How does a binder grip a surface made almost entirely of loops? The site on this target, a kinase inhibitor protein or possibly one domain of it, offers a tryptophan on a strand, several prolines and an isoleucine, interspersed with polar and basic side chains and backbone groups. A partner has to cover the nonpolar patches without stranding the polar groups between them.

The target sequence: MKKVIVLAAVIFVAANYISAKETGGGDMEITSPTFKHNEYIPAKYTCEGQDINPELVITGVPEGSKSLALIMDDPDAPIGVWVHWVVFDIPIVSRIAENSVPGKLGITNSGKKDYHGPCPPSGVHHYFFKIYALDAQLNLKEGITKGQLEKAMQGHIVAQAELLGLYKRK

The starting binder, a nanobody (VHH): QVQLVESGGGLVQPRGSLRLSCAASGFTDDIIFVSWYRQAPGKEREMVSTILYKNDRTNYSDSVKGRFTISRDNAKNTVYLHMNSLKPEDTAVYYCNAFTGKHSPWGQGTQVTVSS

Co-folded model of the target and the binder:
């Protein structure tokens, strides 16, 4: 009869522990005041405008995070996924200003270390602004690729979120 | 600026073959990749095939895989679309498009008609 009571206490502790660990990372969000998720990006931020990055707002970054990383890409490009923006070692901030360099720059598929705005040749393309909260600074040199950044982030991601923007050329 | 001119379209029998050419001129060193698109009457323009200039990596739509081949001749500044095993549903105006990073100019198109 004493063995049944011990089993019940272990079950309750495990359930509470699992529930507590899963809540912190799911609250992170990335938004923009200039377009909503799954809506069109204003031409200002594209090849048909000033080709500068939009303002981004980041909320729900877990306590204990040491840096942010951002990857913007388009899976609808004719050659496959096209990388538009790579940024890492971003300080923990709630806002990335329009037309700014918020951290260290990686290389885009255009071959430059910059923001390379939407420029789809045909149809509506999907542009994902992917934000990652990391438990470390990566301290890599500028000019790394998306793939190199993703490899360096393995084991360090404590939260992530994405903002989807659409664009088609006029 | 990059300018593109397509040629090689025409009328062809089912299961026949054609080769399309996309001749590029102007600032052709700016080209990152070239794509073939097609547009059938009443349909949206769709990607057919793409070639990346850096390393000649290619991509094909599922509807043309195994039948069409994209290639290029850098000395002539020309990209080719080799179309084999043609079907009536391949009937369309075929356009080439060059992507240079900030710009993506189009050619005027060439008509391909596969008799039914």
């Amino acid at each position: 009869m004493k063995k049944v009571i011990v089993l019940a206490a272990v079950i309750f502790v495990a359930a509470n522990y699992i529930s507590a660990k899963e809540t912190g990372g799911g609250d992170m969000e990335i938004t923009s005041p200039t377009f909503k998720h799954n809506e069109y990006i204003p031409a200002k931020y594209t090849c048909e405008g000033q080709d500068i990055n939009p303002e981004l707002v980041i909320t729900g970054v877990p306590e204990g995070s040491k840096s942010l990383a951002l990857i913007m890409d388009d899976p609808d490009a004719p050659i496959g996924v096209w990388v538009h923006w790579v940024v890492f070692d971003i300080p923990i901030v709630s806002r990335i200003a329009e037309n700014s360099v918020p951290g260290k720059l990686g290389i885009t598929n255009s071959g430059k270390k910059d923001y390379h705005g939407p420029c789809p040749p045909s149809g509506v393309h999907h542009y994902f602004f992917k934000i990652y909260a990391l438990d470390a600074q990566l301290n890599l040199k500028e000019g790394i690729t998306k793939g190199q950044l993703e490899k360096a982030m393995q084991g360090h991601i404590v939260a992530q979120a994405e903002l989807l923007g659409l664009y088609k050329r006029k | 600026q990059v300018q593109l001119v397509e040629s090689g379209g025409g009328l062809v029998q089912p299961r026949g073959s054609l080769r399309l050419s996309c001749a590029a001129s102007g600032f052709t060193d700016d080209i990152i990749f070239v794509s073939w698109y097609r547009q059938a009457p009443g349909k949206e323009r769709e990607m057919v095939s793409t070639i990346l200039y850096k390393n000649d990596r290619t991509n094909y739509s599922d509807s043309v895989k195994g039948r069409f081949t994209i290639s290029r001749d850098n000395a002539k500044n020309t990209v080719y679309l080799h179309m084999n095993s043609l079907k009536p549903e391949d009937t369309a105006v075929y356009y080439c498009n060059a992507f240079t990073g900030k710009h993506s100019p189009w050619g005027q198109g060439t008509q391909v008609t596969v008799s039914s």

Every structure here is a computed model, and computation, not measurement, decides whether a mutation strengthens, weakens or preserves binding. Residues are numbered sequentially along each chain, not by an antibody scheme.

At the start, the binder's CDR1 and CDR2 loops lie against target P78, I79 and W82, while CDR3 reaches W82, C119, P121 and R169. Each mutant is built on, and compared with, the best design so far, which we call the incumbent.

## Mutant 1: L52F

Binder L52, in CDR2, rests against target I79. With L52F on the binder, predicted binding is far down on the incumbent. The model cannot place this mutant reliably, so there are no new contacts to read. Phenylalanine is also hydrophobic, but its larger, rigid ring may not fit the space. L52 stays.

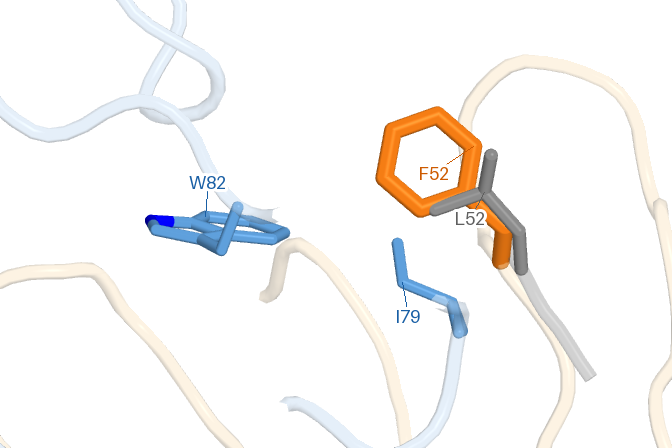
L52F beside target I79 and W82, with the old side chain in gray, the new one in orange and target residues in blue. Each close-up shows one of several predicted models, with close polar atoms joined by dashes; only those that persist from model to model count as bonds in the text.

## Mutant 2: I32F/V34M

Both mutations lie in CDR1, where I32 touches target W82 and V34 has no consistent contact. Here is the call for I32F/V34M: predicted binding is up, and the pair enters the incumbent.

F32 keeps W82 and also reaches target S110, while M34 stays out of contact. Elsewhere, binder S104 loosens from target P121 and uses its backbone to hydrogen bond with R169. An aromatic ring plausibly covers more of this patch, but this mutant cannot separate the two mutations.

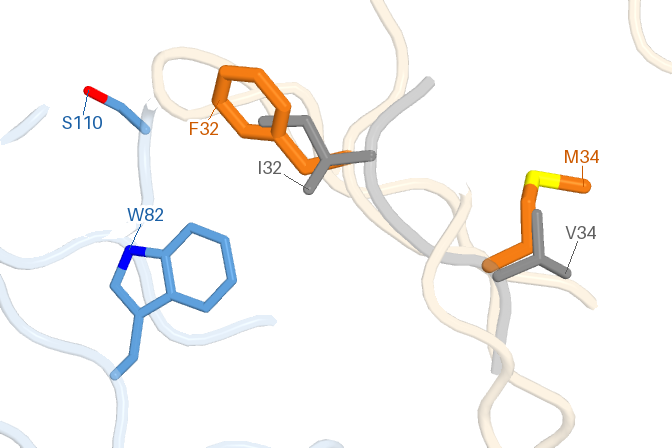
I32F/V34M with target W82 and S110.

## Mutant 3: F99Y

F99, in CDR3, lies against target W82 and C119. The F99Y variant is predicted to gain strength over the incumbent, and replaces it.

Y99 retains both contacts, adds target P121 and forms a hydrogen bond with H116. Binder F33 also gains P121, and L52 gains W82. Tyrosine differs only by a hydroxyl, so the likely benefit is a polar group where the target can answer it.

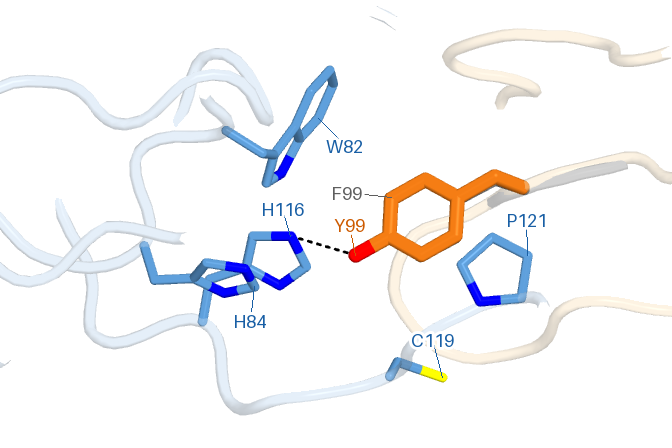
F99Y among target W82, H84, H116, C119 and P121.

## Mutant 4: K54L/R57S

In CDR2, K54 has no regular partner on the target, whereas R57 hydrogen bonds to the backbone of target I79. K54L/R57S on the binder sends predicted binding far below the incumbent's, and is dropped.

L54 finds no partner, and S57 only grazes I79. Binder F33 and Y99 lose target P121, and framework Y37 loses target S122. Serine is probably too short to replace arginine's hydrogen bond, though either mutation could contribute.

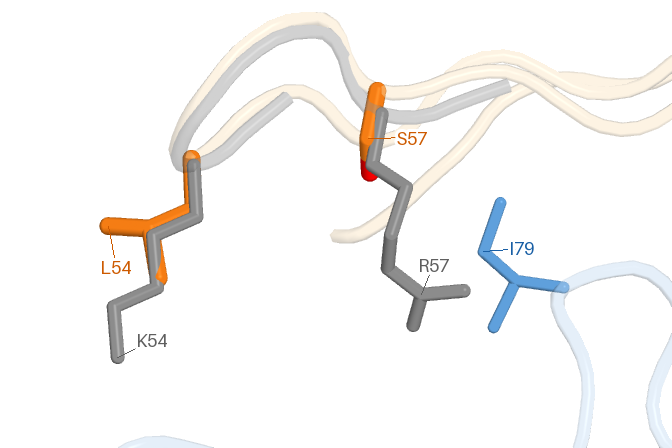
K54L/R57S with target I79.

## Mutant 5: S104Y

S104, in CDR3, touches target P121 in the incumbent's model and hydrogen bonds through its backbone to R169. The computed call for S104Y is that binding is sharply down, so serine stays.

Y104 spreads across target C119, P120, P121 and R169, but the hydrogen bond is gone. Binder F33 and Y99 again lose P121, and Y37 loses S122. The ring may win its contacts at its neighbours' expense: a well-connected side chain does not guarantee a better interface.

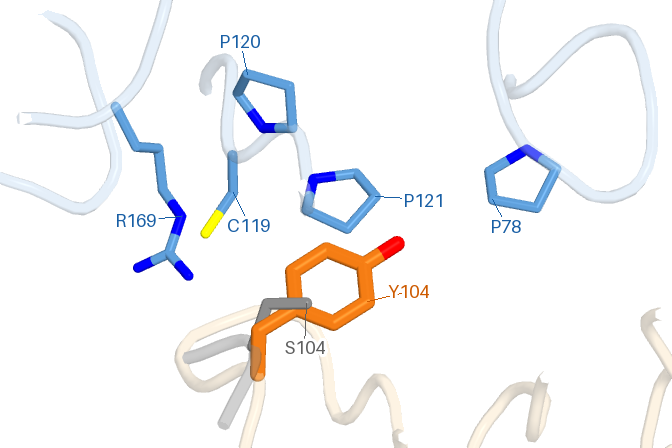
S104Y near target P78, C119, P120, P121 and R169.

## Mutant 6: K54L

Now the mutation at K54, which has no lasting target contact, comes alone. The modelled interaction of the K54L variant loses strength against the incumbent, which stands.

L54 is still out of contact, yet the same P121 and S122 contacts disappear as in mutant 4. Nothing local explains this. The loss is smaller than for K54L/R57S, suggesting that removing R57 carries its own cost in that setting.

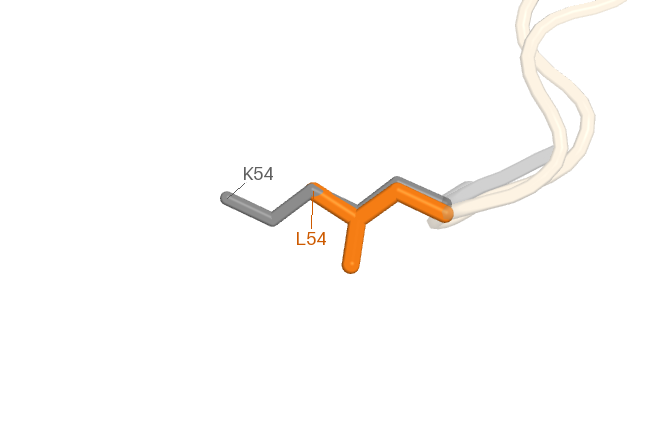
K54L, with no target residue close enough to be drawn.

## Mutant 7: Y99N

Y99 contacts target W82, C119 and P121 and hydrogen bonds to H116. With Y99N on the binder, predicted binding is about flat against the incumbent, and Y99 is retained.

N99 gives up those interactions and instead hydrogen bonds to the backbone of target C119, while binder F33 loses I79. The ring is evidently dispensable here. Tyrosine improves on phenylalanine and asparagine roughly matches tyrosine, which suggests that a hydrogen bond matters more than bulk.

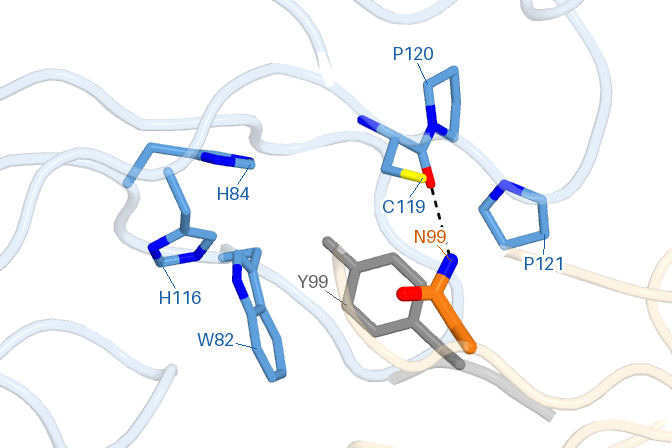
Y99N among target W82, H84, H116, C119, P120 and P121.

## Mutant 8: G101D

G101, in CDR3, only brushes target C47, H116 and C119. For G101D, the prediction is that binding is down, and glycine is kept.

D101 forms a salt bridge with target K112, and its backbone hydrogen bonds to H116. Binder Y99 adds nonpolar contact with H116 and W106 with P121, while F33 loses P121. These contacts look favorable and do not explain the outcome. Stripping water from a carboxylate, or losing glycine's backbone freedom, may cost more than the salt bridge returns.

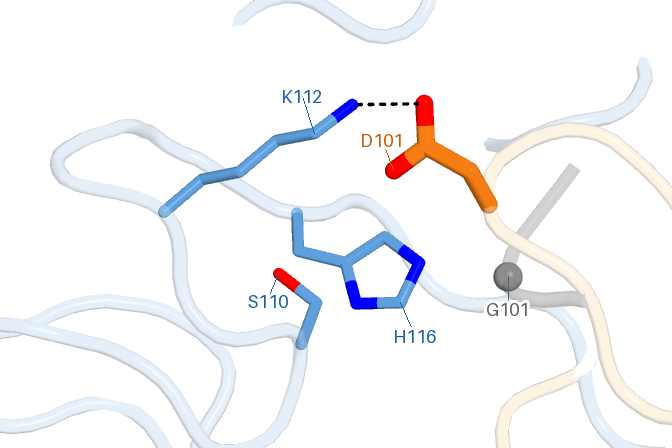
G101D beside target S110, K112 and H116.

## Mutant 9: L52I

L52 now sits against both target I79 and W82. The L52I variant is predicted to lose a great deal of strength against the incumbent, and is discarded.

No trustworthy binding geometry emerges. Isoleucine has leucine's volume but branches closer to the backbone. Taken with L52F, this suggests that the position is sensitive to shape as well as size.

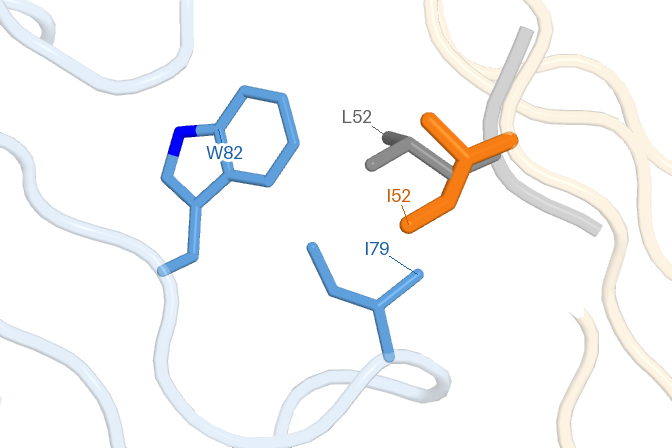
L52I beside target I79 and W82.

## Mutant 10: F33L

F33, in CDR1, spans target P78, I79, W82 and P121. F33L on the binder puts predicted binding far under the incumbent's, so F33 remains.

The mutant's position on the target is uncertain. Flat aromatic faces sit well against prolines and tryptophan, and leucine probably cannot bridge the same surface.

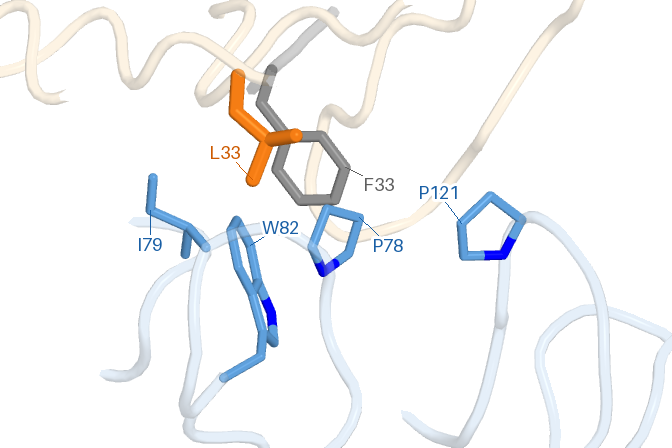
F33L among target P78, I79, W82 and P121.

## Mutant 11: F32V/L52R

Binder F32 touches target W82 and S110, and L52 touches I79 and W82. Here is the call for F32V/L52R: predicted binding is far down, and neither mutation is kept.

Again the model settles on no convincing complex. Valine removes a ring from W82, and arginine brings a charge to a nonpolar patch. Either could be responsible.

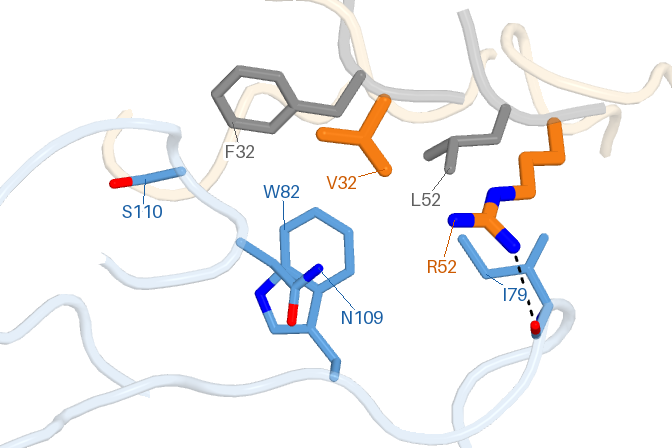
F32V/L52R with target I79, W82, N109 and S110.

## Mutant 12: F33Y/K54L/R57S/S104Y

This mutant alters every CDR. Binder F33 covers target P78, I79, W82 and P121, and K54 has no partner. R57 hydrogen bonds to the I79 backbone, and S104 touches P121 and bonds to R169. The modelled interaction of the variant gains strength over the incumbent, and all four mutations are carried forward.

Y33 holds P78, I79 and W82, but not P121. L54 now meets target N109 and G111, and S57 leaves the interface. Y104 covers C119, P120, P121 and R169, this time with a hydrogen bond to the C119 backbone. Binder L52 gains N109, and F32 and Y99 gain nonpolar contact with H116. Meanwhile Y99 loses P121, and binder Y37 and W106 lose S122.

K54L, K54L/R57S and S104Y each lower predicted binding in the earlier setting, so effects here are not simply additive. Perhaps the binder settles slightly differently, bringing L54 into reach. F33Y is the new ingredient, but it is never tested alone, and the credit belongs to the combination.

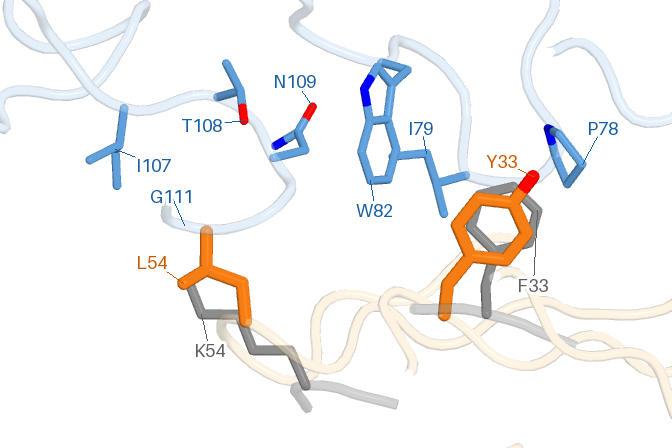
The F33Y and K54L mutations with target P78, I79, W82, N109 and G111.

## Mutant 13: D30G/L52W/N59S/G101D

In CDR1, D30 skims target K112. In CDR2, L52 contacts I79 and N109, while N59 touches I79 and hydrogen bonds to the P78 backbone. G101 lightly meets C47, H116 and C119. With D30G/L52W/N59S/G101D on the binder, predicted binding falls far below the incumbent's, and the set is rejected.

The model yields no dependable arrangement, and blame cannot be assigned. L52W is a reasonable suspect given the other replacements for leucine, but G101D is also unfavorable alone, and N59S shortens a hydrogen-bonding side chain.

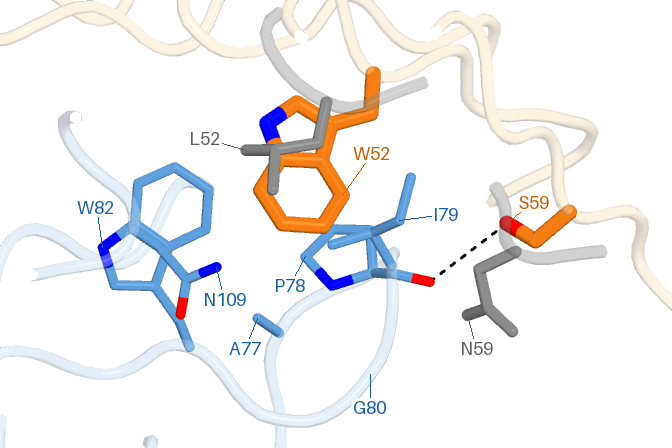
The L52W and N59S mutations near target P78, I79, W82 and N109.

## Mutant 14: F32T

F32 now lies against target W82, S110 and H116. The computed call for F32T is that binding is steeply down, so F32 stays.

T32 reaches only W82, and binder L52 and L54 both lose target N109. Threonine is smaller and more polar than phenylalanine, and either property might matter.

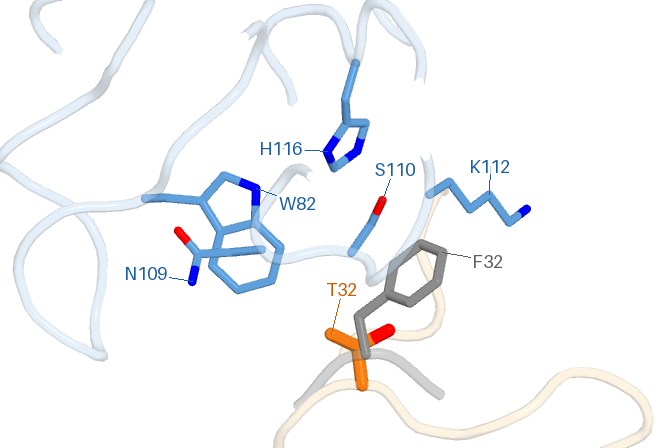
F32T with target W82, N109, S110, K112 and H116.

## Mutant 15: F32I

This mutation puts the starting residue back in place of F32, the ring that touches target W82, S110 and H116. The F32I variant is predicted to lose much of the incumbent's strength, and is not adopted.

Like threonine, I32 keeps only W82, and L52 and L54 lose N109. Since isoleucine is hydrophobic, the missing property is probably the ring's size and shape. M34 is still present, so this mutant isolates the value of F32 in the current background.

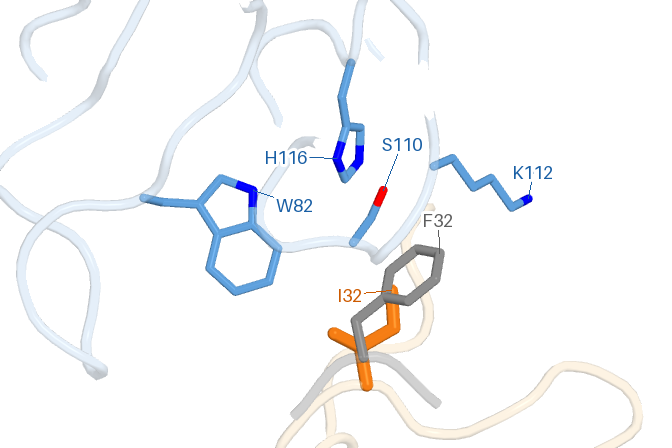
F32I with target W82, S110, K112 and H116.

## What the target asks of a binder

The best design overall is mutant 12, which differs from the start by I32F/F33Y/V34M/K54L/R57S/F99Y/S104Y. Its predicted binding is far stronger than the starting nanobody's, and its interface is modelled with confidence.

Its sequence: QVQLVESGGGLVQPRGSLRLSCAASGFTDDIFYMSWYRQAPGKEREMVSTILYLNDSTNYSDSVKGRFTISRDNAKNTVYLHMNSLKPEDTAVYYCNAYTGKHYPWGQGTQVTVSS

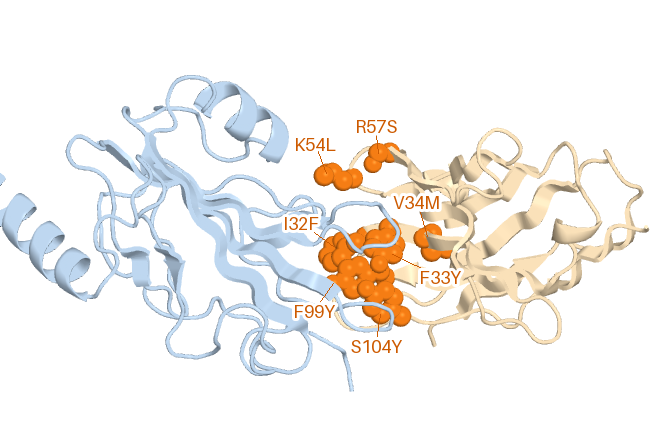
The whole final complex, with the target in pale blue, the binder in pale orange and side chains that differ from the start as orange spheres.

The predictions favor aromatic rings around target W82: phenylalanine at binder position 32, extending to S110 and H116, and phenylalanine or tyrosine at 33, covering P78 and I79. They favor leucine at 52, against target I79 and N109, and a hydrogen-bonding side chain at 99, where tyrosine and asparagine perform about equally. Binder M47, T50 and N59 complete the contact with the P78 and I79 loop, although none is tested alone.

Binder L54, against target N109 and G111, and Y104, across C119, P120, P121 and R169, are favored only as part of the set that includes Y33 and S57. The predictions argue against introducing either alone, and against smaller, nonaromatic residues at 32 or 33, replacements for L52, and aspartate at 101, even with its salt bridge.